The target is a DUF2203 family protein from Chloroflexota, or possibly one domain of it. Its site combines a helix bearing acidic and nonpolar side chains with neighboring loops and strands. The binder is a nanobody, and each chain is numbered sequentially.

Target sequence: METRYFSVEEANELLADIEPLMERLLERRTKVVESRQQIYQLLAAGNSDFGGPAASELAQDFMVIERLARKIRSHGCIIKDLNNGLVDFLSKRDGREIYLCWRYGEPRVEFFHELHMGFKGRQHI

Starting nanobody: DVQLQASGGGSVQAGGSLRLSCVASQNINSMLNMGWYRQVPGSQRERVALINSQSPTIAGSVEGRFTISRDNAKNSIYLQMNNLKPEDSAVYYCRALKSLFYWGQGTQVTVSS

Here is the predicted structure of the unmutated complex.
């Protein structure tokens, strides 16, 4: 299979689709973490009645996160760090492979980094 | 755990201005972003503005009228709302993203014609 490379322009065009998906994913992740905290609080209080609706809702939330992640990845990008909303696009710069880097909340793709580096090693395009 | 305190809402005549404030319990430099959302009863909450350490993003429906800013020294973000219209009436919520989304209590904005 031929490796797909993204230009800065192509990556920026995809953000119109990716950003709303990432927002929904991160919102659902917050809900999952809060649900886990409720379960821990019940266990700590010695309550043996785990709410059936809470467990079912948690399972549904994981399924939603997986679907949203699949949709984001279907554009050919990489979710580098889900907790921080980091997405990388494979690209080329001066004949070598690099990642164009976008973090949820940034208005556009403006950074890149070497394949072995991450967010902290990124540079302006 | 991040706590957010929103304020600055109120009643104003159409064409007027208001400035909303949101104070965070933690250093806002530790947030991936912060922003303002608004909700009219019976409708979904809609994004108004986002800001991170680098740049703001404003919703098209309020572009040119609303401005978001931040003050790191006061751990605060602001929403300056100019040329207010009756359709801007809503409860406005501050939101922060660190590892999770954190929401402030709403502040009511009412714009009369």
């Amino acid at each position: 299979m031929e490796t797909r490379y993204f230009s800065v322009e192509e990556a920026n065009e995809l953000l119109a689709d990716i950003e709303p998906l990432m927002e929904r994913l991160l919102e659902r992740r917050t809900k999952v973490v809060e649900s886990r905290q409720q379960i821990y609080q019940l266990l700590a209080a010695g309550n043996s009645d785990f709410g059936g609706p809470a467990a079912s809702e948690l399972a549904q939330d994981f399924m939603v996160i997986e679907r949203l992640a699949r949709k984001i990845r279907s554009h050919g990008c990489i979710i580098k760090d889900l907790n921080n909303g980091l997405v990388d696009f494979l690209s080329k710069r001066d004949g070598r492979e690099i990642y164009l880097c976008w973090r949820y909340g940034e208005p556009r793709v403006e950074f890149f980094h070497e394949l072995h580096m991450g967010f902290k090693g990124r540079q302006h395009i | 755990d991040v706590q957010l305190q929103a304020s600055g809402g109120g009643s104003v005549q159409a064409g007027g201005s208001l400035r909303l404030s949101c104070v965070a319990s933690q250093n806002i430099n530790s947030m991936l972003n912060m922003g303002w959302y608004r909700q009219v009863p019976g409708s979904q909450r809609e994004r108004v503005a986002l800001i991170n350490s680098q740049s703001p993003t404003i919703a098209g429906s309020v572009e040119g009228r609303f401005t978001i800013s931040r003050d790191n020294a006061k751990n605060s973000i602001y929403l300056q709302m100019n040329n207010l219209k009756p359709e801007d009436s809503a409860v406005y919520y501050c939101r922060a993203l660190k590892s999770l989304f954190y929401w402030g209590q709403g502040t009511q904005v009412t714009v009369s014609s």

Every structure and outcome here comes from computational prediction of the interface, with nothing measured. Each trial makes replacements in the best nanobody so far, the incumbent, and is compared with it. Replaced residues are always the binder's, and the residues they contact are the target's.

## Trial 1

Q: The binder's Thr57, in CDR2, grazes the target's Pro107. Phe101, in CDR3, packs against Leu26, Glu27 and Tyr104, and its backbone hydrogen-bonds to Thr30. Do T57Y and F101I compromise predicted binding?

A: Yes, severely. No reliable pose emerges. Isoleucine may fill the space between helix and loop poorly, but either replacement could be responsible.

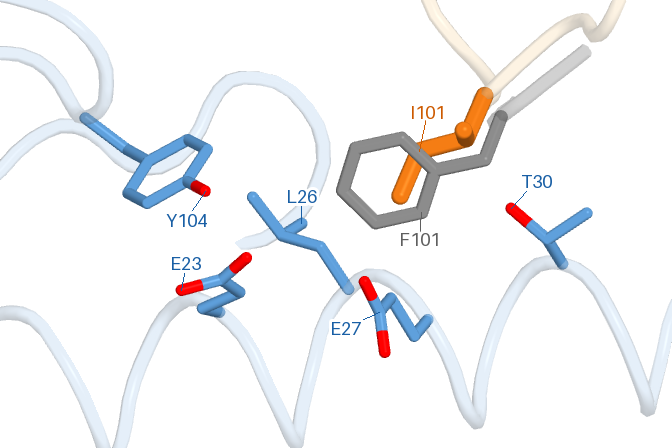
F101I near the target's Leu26, Glu27 and Tyr104, with the old side chain gray, the new one orange and target residues blue. In every panel, a dashed line is a polar contact in that particular model; only those that persist from model to model count as bonds in the text.

## Trial 2

Q: Asn52, in CDR2, hydrogen-bonds to the backbone of Gly105, while Leu100, in CDR3, rests on Thr30 and Val33. Do N52K and L100Q weaken modelled binding?

A: Yes, greatly, and the model cannot place the binder with confidence. Lysine may be too long for that hydrogen bond, and glutamine too polar for that patch.

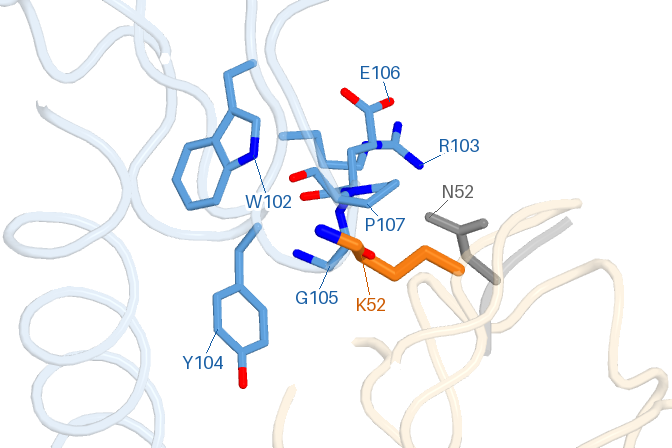
N52K, overlaid on the earlier pose, near the target's Gly105 and Glu106.

## Trial 3

Q: F101Y adds a hydroxyl to the ring lying against Leu26, Glu27 and Tyr104. Is the predicted binder better, worse or equivalent?

A: Far worse, with no dependable pose. The extra polar group may be hard to accommodate here.

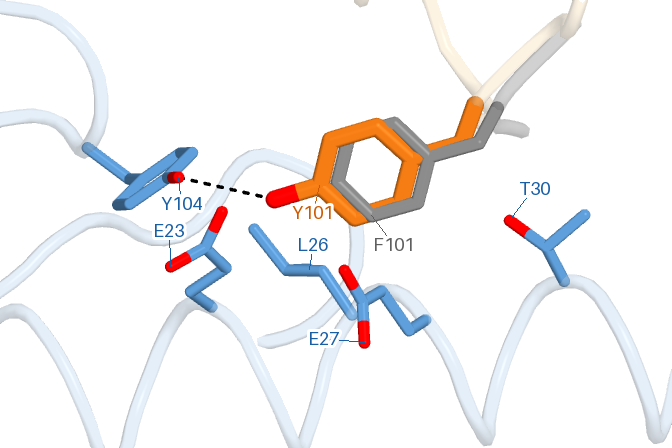
F101Y beside the target's Leu26, Glu27 and Tyr104.

## Trial 4

Q: Leu97, in CDR3, packs against the target's Tyr104. What is the computed verdict on L97F?

A: Favorable: stronger predicted binding. Phe97 touches Leu26 as well as Tyr104, so the larger ring probably bridges helix and loop better. The binder's Arg47 loses a hydrogen bond to Tyr104, and Ser55 eases off Pro107. L97F joins the incumbent.

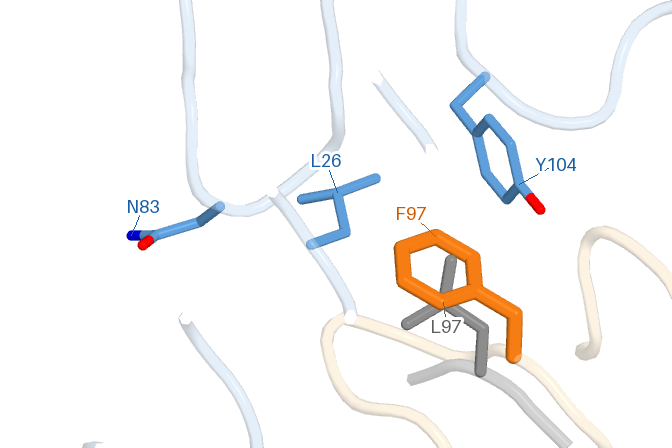
L97F with the target's Leu26, Asn83 and Tyr104.

## Trial 5

Q: Ser55, in CDR2, now only brushes Pro107, and Leu100 covers Thr30 and Val33. Is the S55K and L100F version predicted to bind better than the incumbent?

A: No, it is poorer. Phe100 adds contact with Arg29, but Lys55 sits near the target's Arg108, where repulsion between positive charges may contribute to the loss.

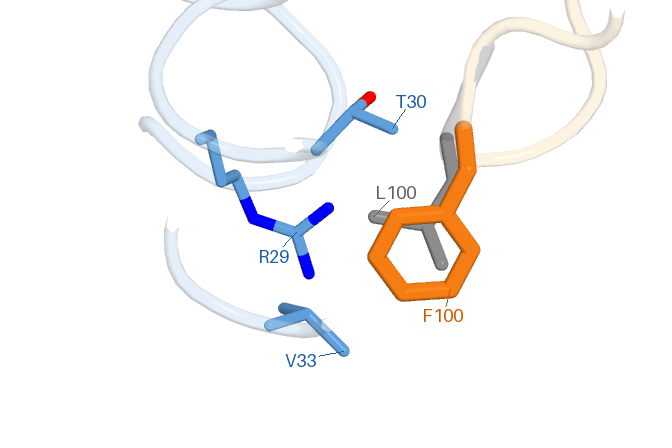
L100F against the target's Arg29, Thr30 and Val33.

## Trial 6

Q: Phe97 lies against Leu26 and Tyr104, and Leu100 against Thr30 and Val33. With F97I and L100Y, would you expect a stronger or weaker binder?

A: Much weaker in the prediction, which finds no convincing pose. Losing the bridging ring is a plausible cause, though Tyr100 may also fit badly.

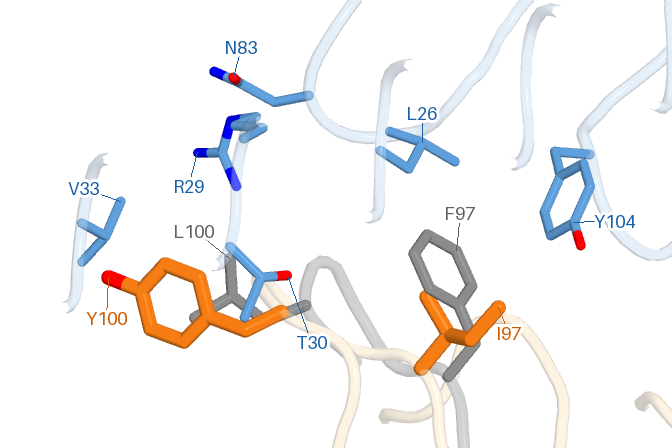
F97I and L100Y near the target's Leu26, Thr30, Val33 and Tyr104.

## Trial 7

Q: Leu32, in CDR1, packs against Arg103, and Gln54, in CDR2, skims Pro107 and Glu110. Do L32N and Q54R compromise predicted binding?

A: No, they improve it greatly. Asn32 hydrogen-bonds to the backbones of Asn84 and Tyr104 and packs against Arg103 and Tyr104. Arg54 makes only glancing contacts, and the binder's Arg95 loses its hydrogen bond to Tyr104. An amide satisfying loop backbone is the likelier explanation, though neither replacement is tested alone. Both are carried forward.

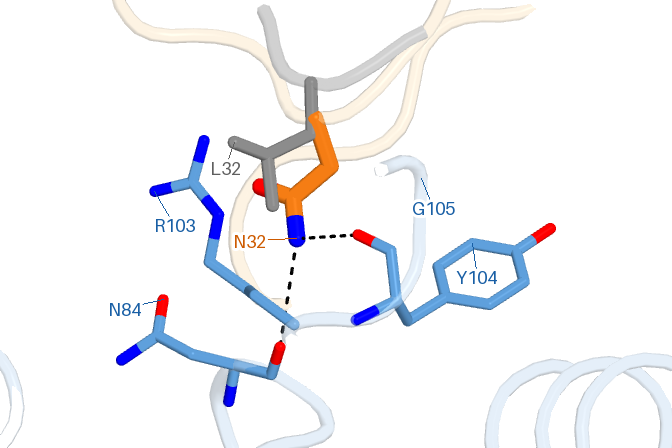
L32N among the target's Asn84, Arg103 and Tyr104.

## Trial 8

Q: Leu100 sits on the helix at Thr30 and Val33. Does L100I weaken modelled binding?

A: Yes, it does. Ile100 touches the same residues, but the binder's Asn32 loses its bond to the Asn84 backbone. Branching nearer the main chain may shift how the nanobody sits.

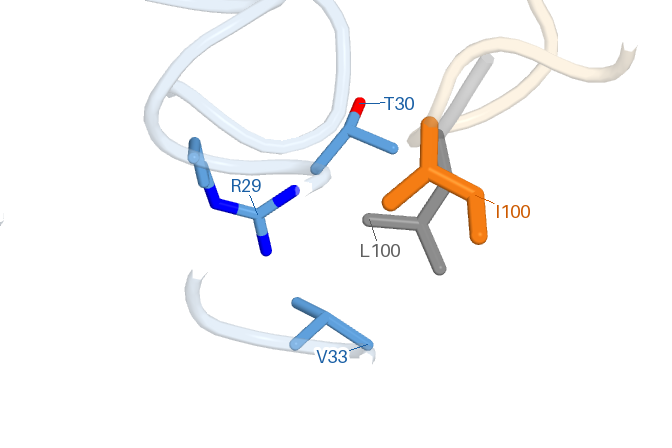
L100I beside the target's Thr30 and Val33.

## Trial 9

Q: Leu100 meets Thr30 and Val33, and Phe101 meets Leu26, Glu27 and Tyr104. Do L100F and F101L make the predicted binder better, worse or equivalent?

A: Worse. Phe100 gains Arg29, but Leu101 falls short of Tyr104, and the binder's Arg95 loses its salt bridge to Glu27. New hydrogen bonds from CDR1 apparently cannot make up the difference.

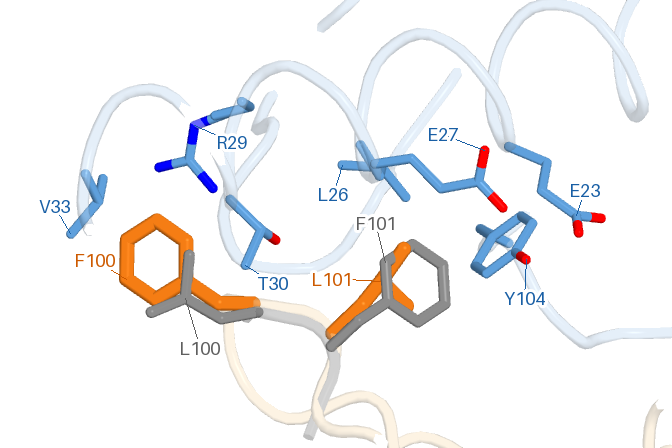
L100F and F101L near the target's Leu26, Arg29, Val33 and Tyr104.

## Trial 10

Q: Phe97 and Phe101 both pack against Leu26 and Tyr104. What is the computed verdict on F97Q with F101V?

A: Unfavorable: much weaker predicted binding. Gln97 hardly engages the target, and Val101 misses Tyr104. The binder's Asn32 loses both bonds to target backbone, and Arg95 its salt bridge to Glu23. Removing both rings probably loosens the whole interface.

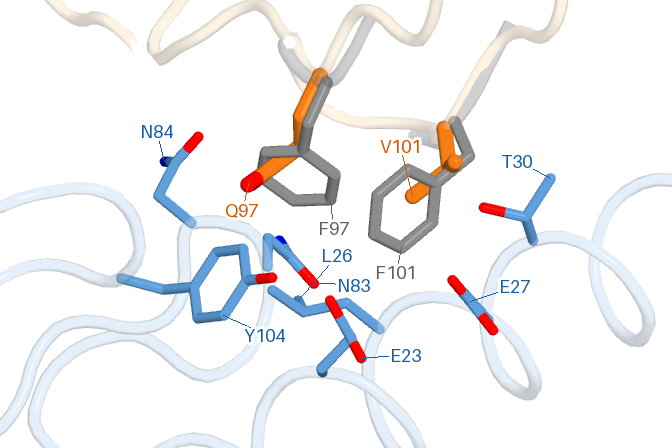
F97Q and F101V around the target's Leu26 and Tyr104.

## Trial 11

Q: Arg95, in CDR3, forms salt bridges with Glu23 and Glu27. Is the R95Y version predicted to be the better binder?

A: No, it is far poorer. Tyr95 merely grazes Tyr104, and the binder's Asn32 loses its bonds to target backbone. The binder's Tyr37 gains a hydrogen bond to Glu27, but the acidic pair seems to need a positive partner.

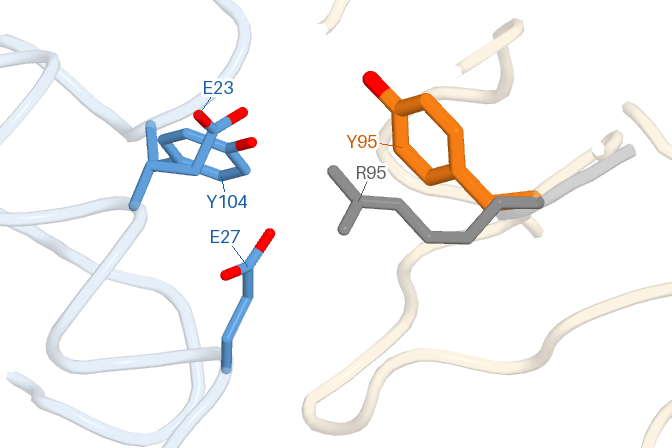
R95Y near the target's Glu23, Glu27 and Tyr104.

## Trial 12

Q: Asn52 bonds to the Gly105 backbone, and Phe97 spans Leu26 and Tyr104. With N52S and F97G, would you expect stronger or weaker binding?

A: Much weaker, by prediction. Ser52 touches Glu106 but lacks the hydrogen bond, and Gly97 makes no lasting contact. Both side chains are probably too small, though their effects cannot be separated.

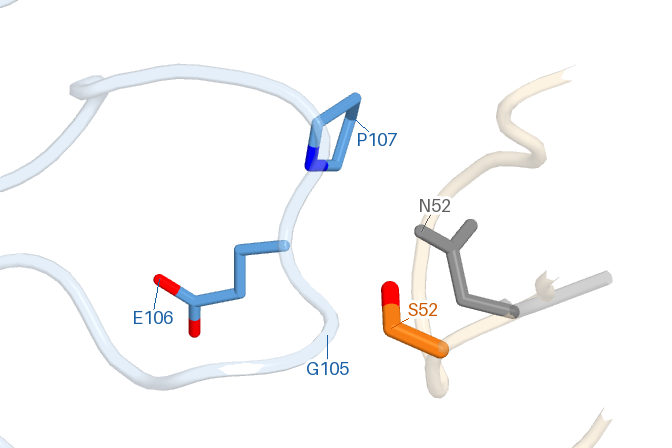
N52S beside the target's Gly105 and Glu106.

## Trial 13

Q: Asn32 bonds to the backbones of Asn84 and Tyr104, and Asn52 to that of Gly105. Do N32W and N52M compromise predicted binding?

A: Yes. Trp32 finds no steady contact, while Met52 packs along Arg103, Gly105 and Glu106. The binder's Met31 gains contacts, but Arg95 loses its salt bridge to Glu27. Packing seems a poor substitute for the amides' hydrogen bonds.

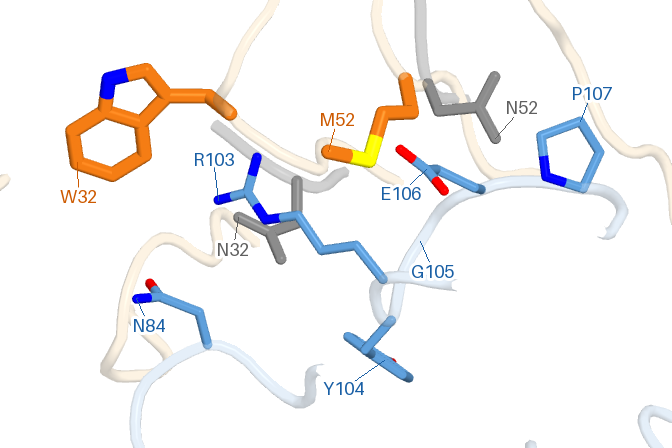
N32W and N52M near the target's Asn84, Arg103, Tyr104 and Gly105.

## Trial 14

Q: Arg95 pairs with Glu23 and Glu27, and Phe101 packs against Leu26, Glu27 and Tyr104. Do R95P and F101K weaken modelled binding?

A: Yes, drastically, leaving no trustworthy pose. Proline removes a charge and may distort CDR3, while lysine puts a charge where a nonpolar ring sat.

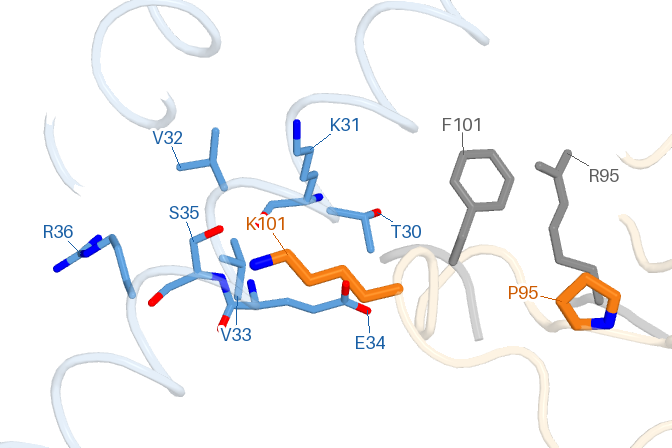
R95P and F101K, overlaid on the earlier pose, with the target's Thr30 through Arg36.

## Trial 15

Q: Ser99, in CDR3, hydrogen-bonds to Arg29 through its backbone, and Phe101 contacts Leu26, Glu27 and Tyr104. Do S99E and F101Y make the predicted binder better, worse or equivalent?

A: Far worse. Both positions keep their contacts, Glu99 adds packing against Asn83, and Tyr101 hydrogen-bonds to Tyr104. The binder's Asn32 loses its bond to Asn84, but the contacts hardly explain so large a drop. F101Y also fares badly alone, making it a suspect.

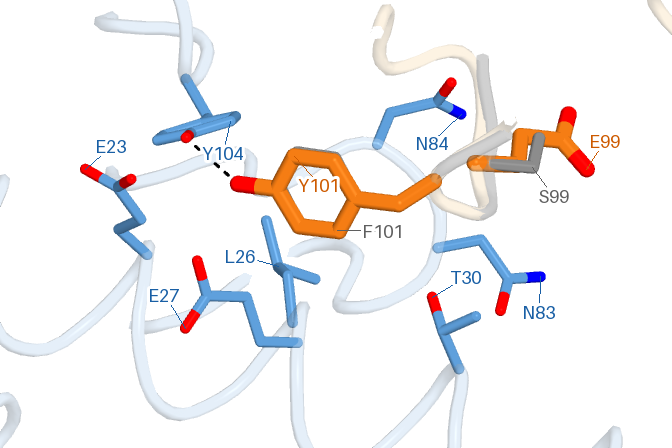
S99E and F101Y near the target's Leu26, Asn83 and Tyr104.

## Trial 16

Q: Leu100 covers Thr30 and Val33, next to Phe101 on Leu26, Glu27 and Tyr104. What is the computed verdict on L100G with F101W?

A: Unfavorable: far weaker predicted binding, without a credible pose. Glycine gives up side-chain packing, and tryptophan may be too bulky.

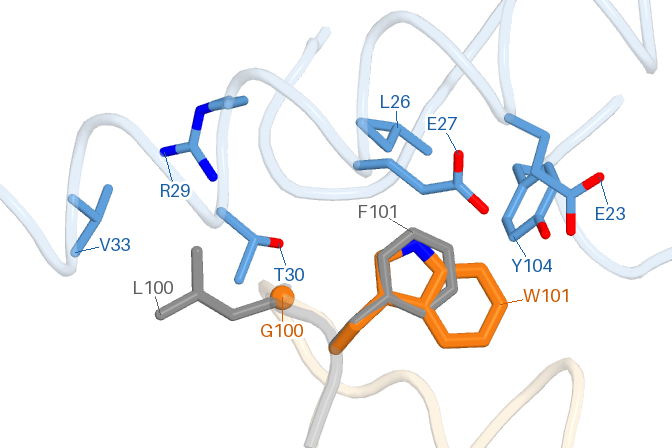
L100G and F101W, overlaid on the earlier pose, near the target's Leu26, Thr30 and Val33.

## Trial 17

Q: In CDR1, Asn32 bonds to the Asn84 and Tyr104 backbones, while Asn33 lightly touches Tyr104 and Gly105. Is the N32Q and N33V version predicted to be the better binder?

A: Yes, it is. Gln32 keeps both hydrogen bonds, and Val33 packs against Tyr104 and Gly105. The binder's Arg95 regains its bond to Tyr104, Ser55 settles on Pro107, and Phe97 reaches Asn84. Closer packing on the loop probably helps, though the credit belongs to the pair. Both are kept.

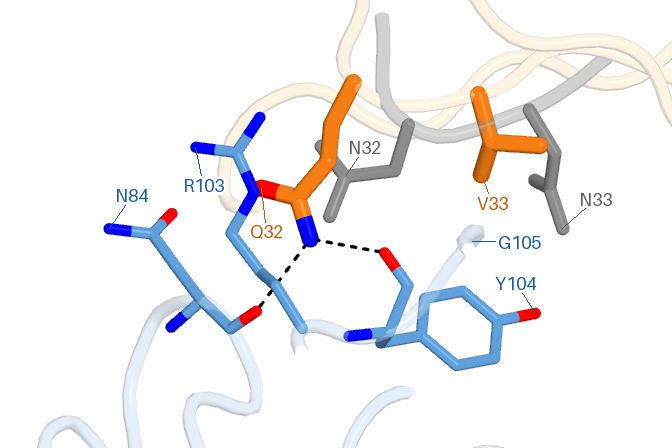
N32Q and N33V beside the target's Asn84, Tyr104 and Gly105.

## What the predictions favor

The best design carries L32Q, N33V, Q54R and L97F. Its interface is modelled with confidence, and it is predicted to bind far better than the starting nanobody.

Final nanobody: DVQLQASGGGSVQAGGSLRLSCVASQNINSMQVMGWYRQVPGSQRERVALINSRSPTIAGSVEGRFTISRDNAKNSIYLQMNNLKPEDSAVYYCRAFKSLFYWGQGTQVTVSS

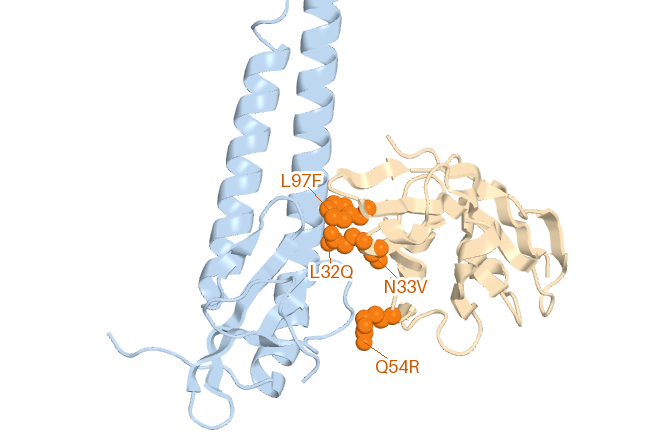
The final complex, with the target pale blue, the binder pale orange and side chains that differ from the start as orange spheres.

The predictions favor phenylalanines at binder positions 97 and 101, both against the target's Leu26 and Tyr104, with Leu100 on the target's Thr30 and Val33. The helix's acidic residues suit arginines: the binder's Arg95 pairs with Glu23 and Glu27, and the untested framework Arg47 with Glu19 and Glu23. The target's loop backbone appears to want amides at binder positions 32 and 52, with a small nonpolar side chain at 33. The contribution of the binder's Arg54, which ends up against the target's Phe111, remains uncertain.

The clearest replacements to avoid, each tested alone, are R95Y, L100I and F101Y. Evidence from paired replacements also argues against removing either phenylalanine ring, swapping the amides for bulky nonpolar groups, or placing a positive charge near the target's Arg108.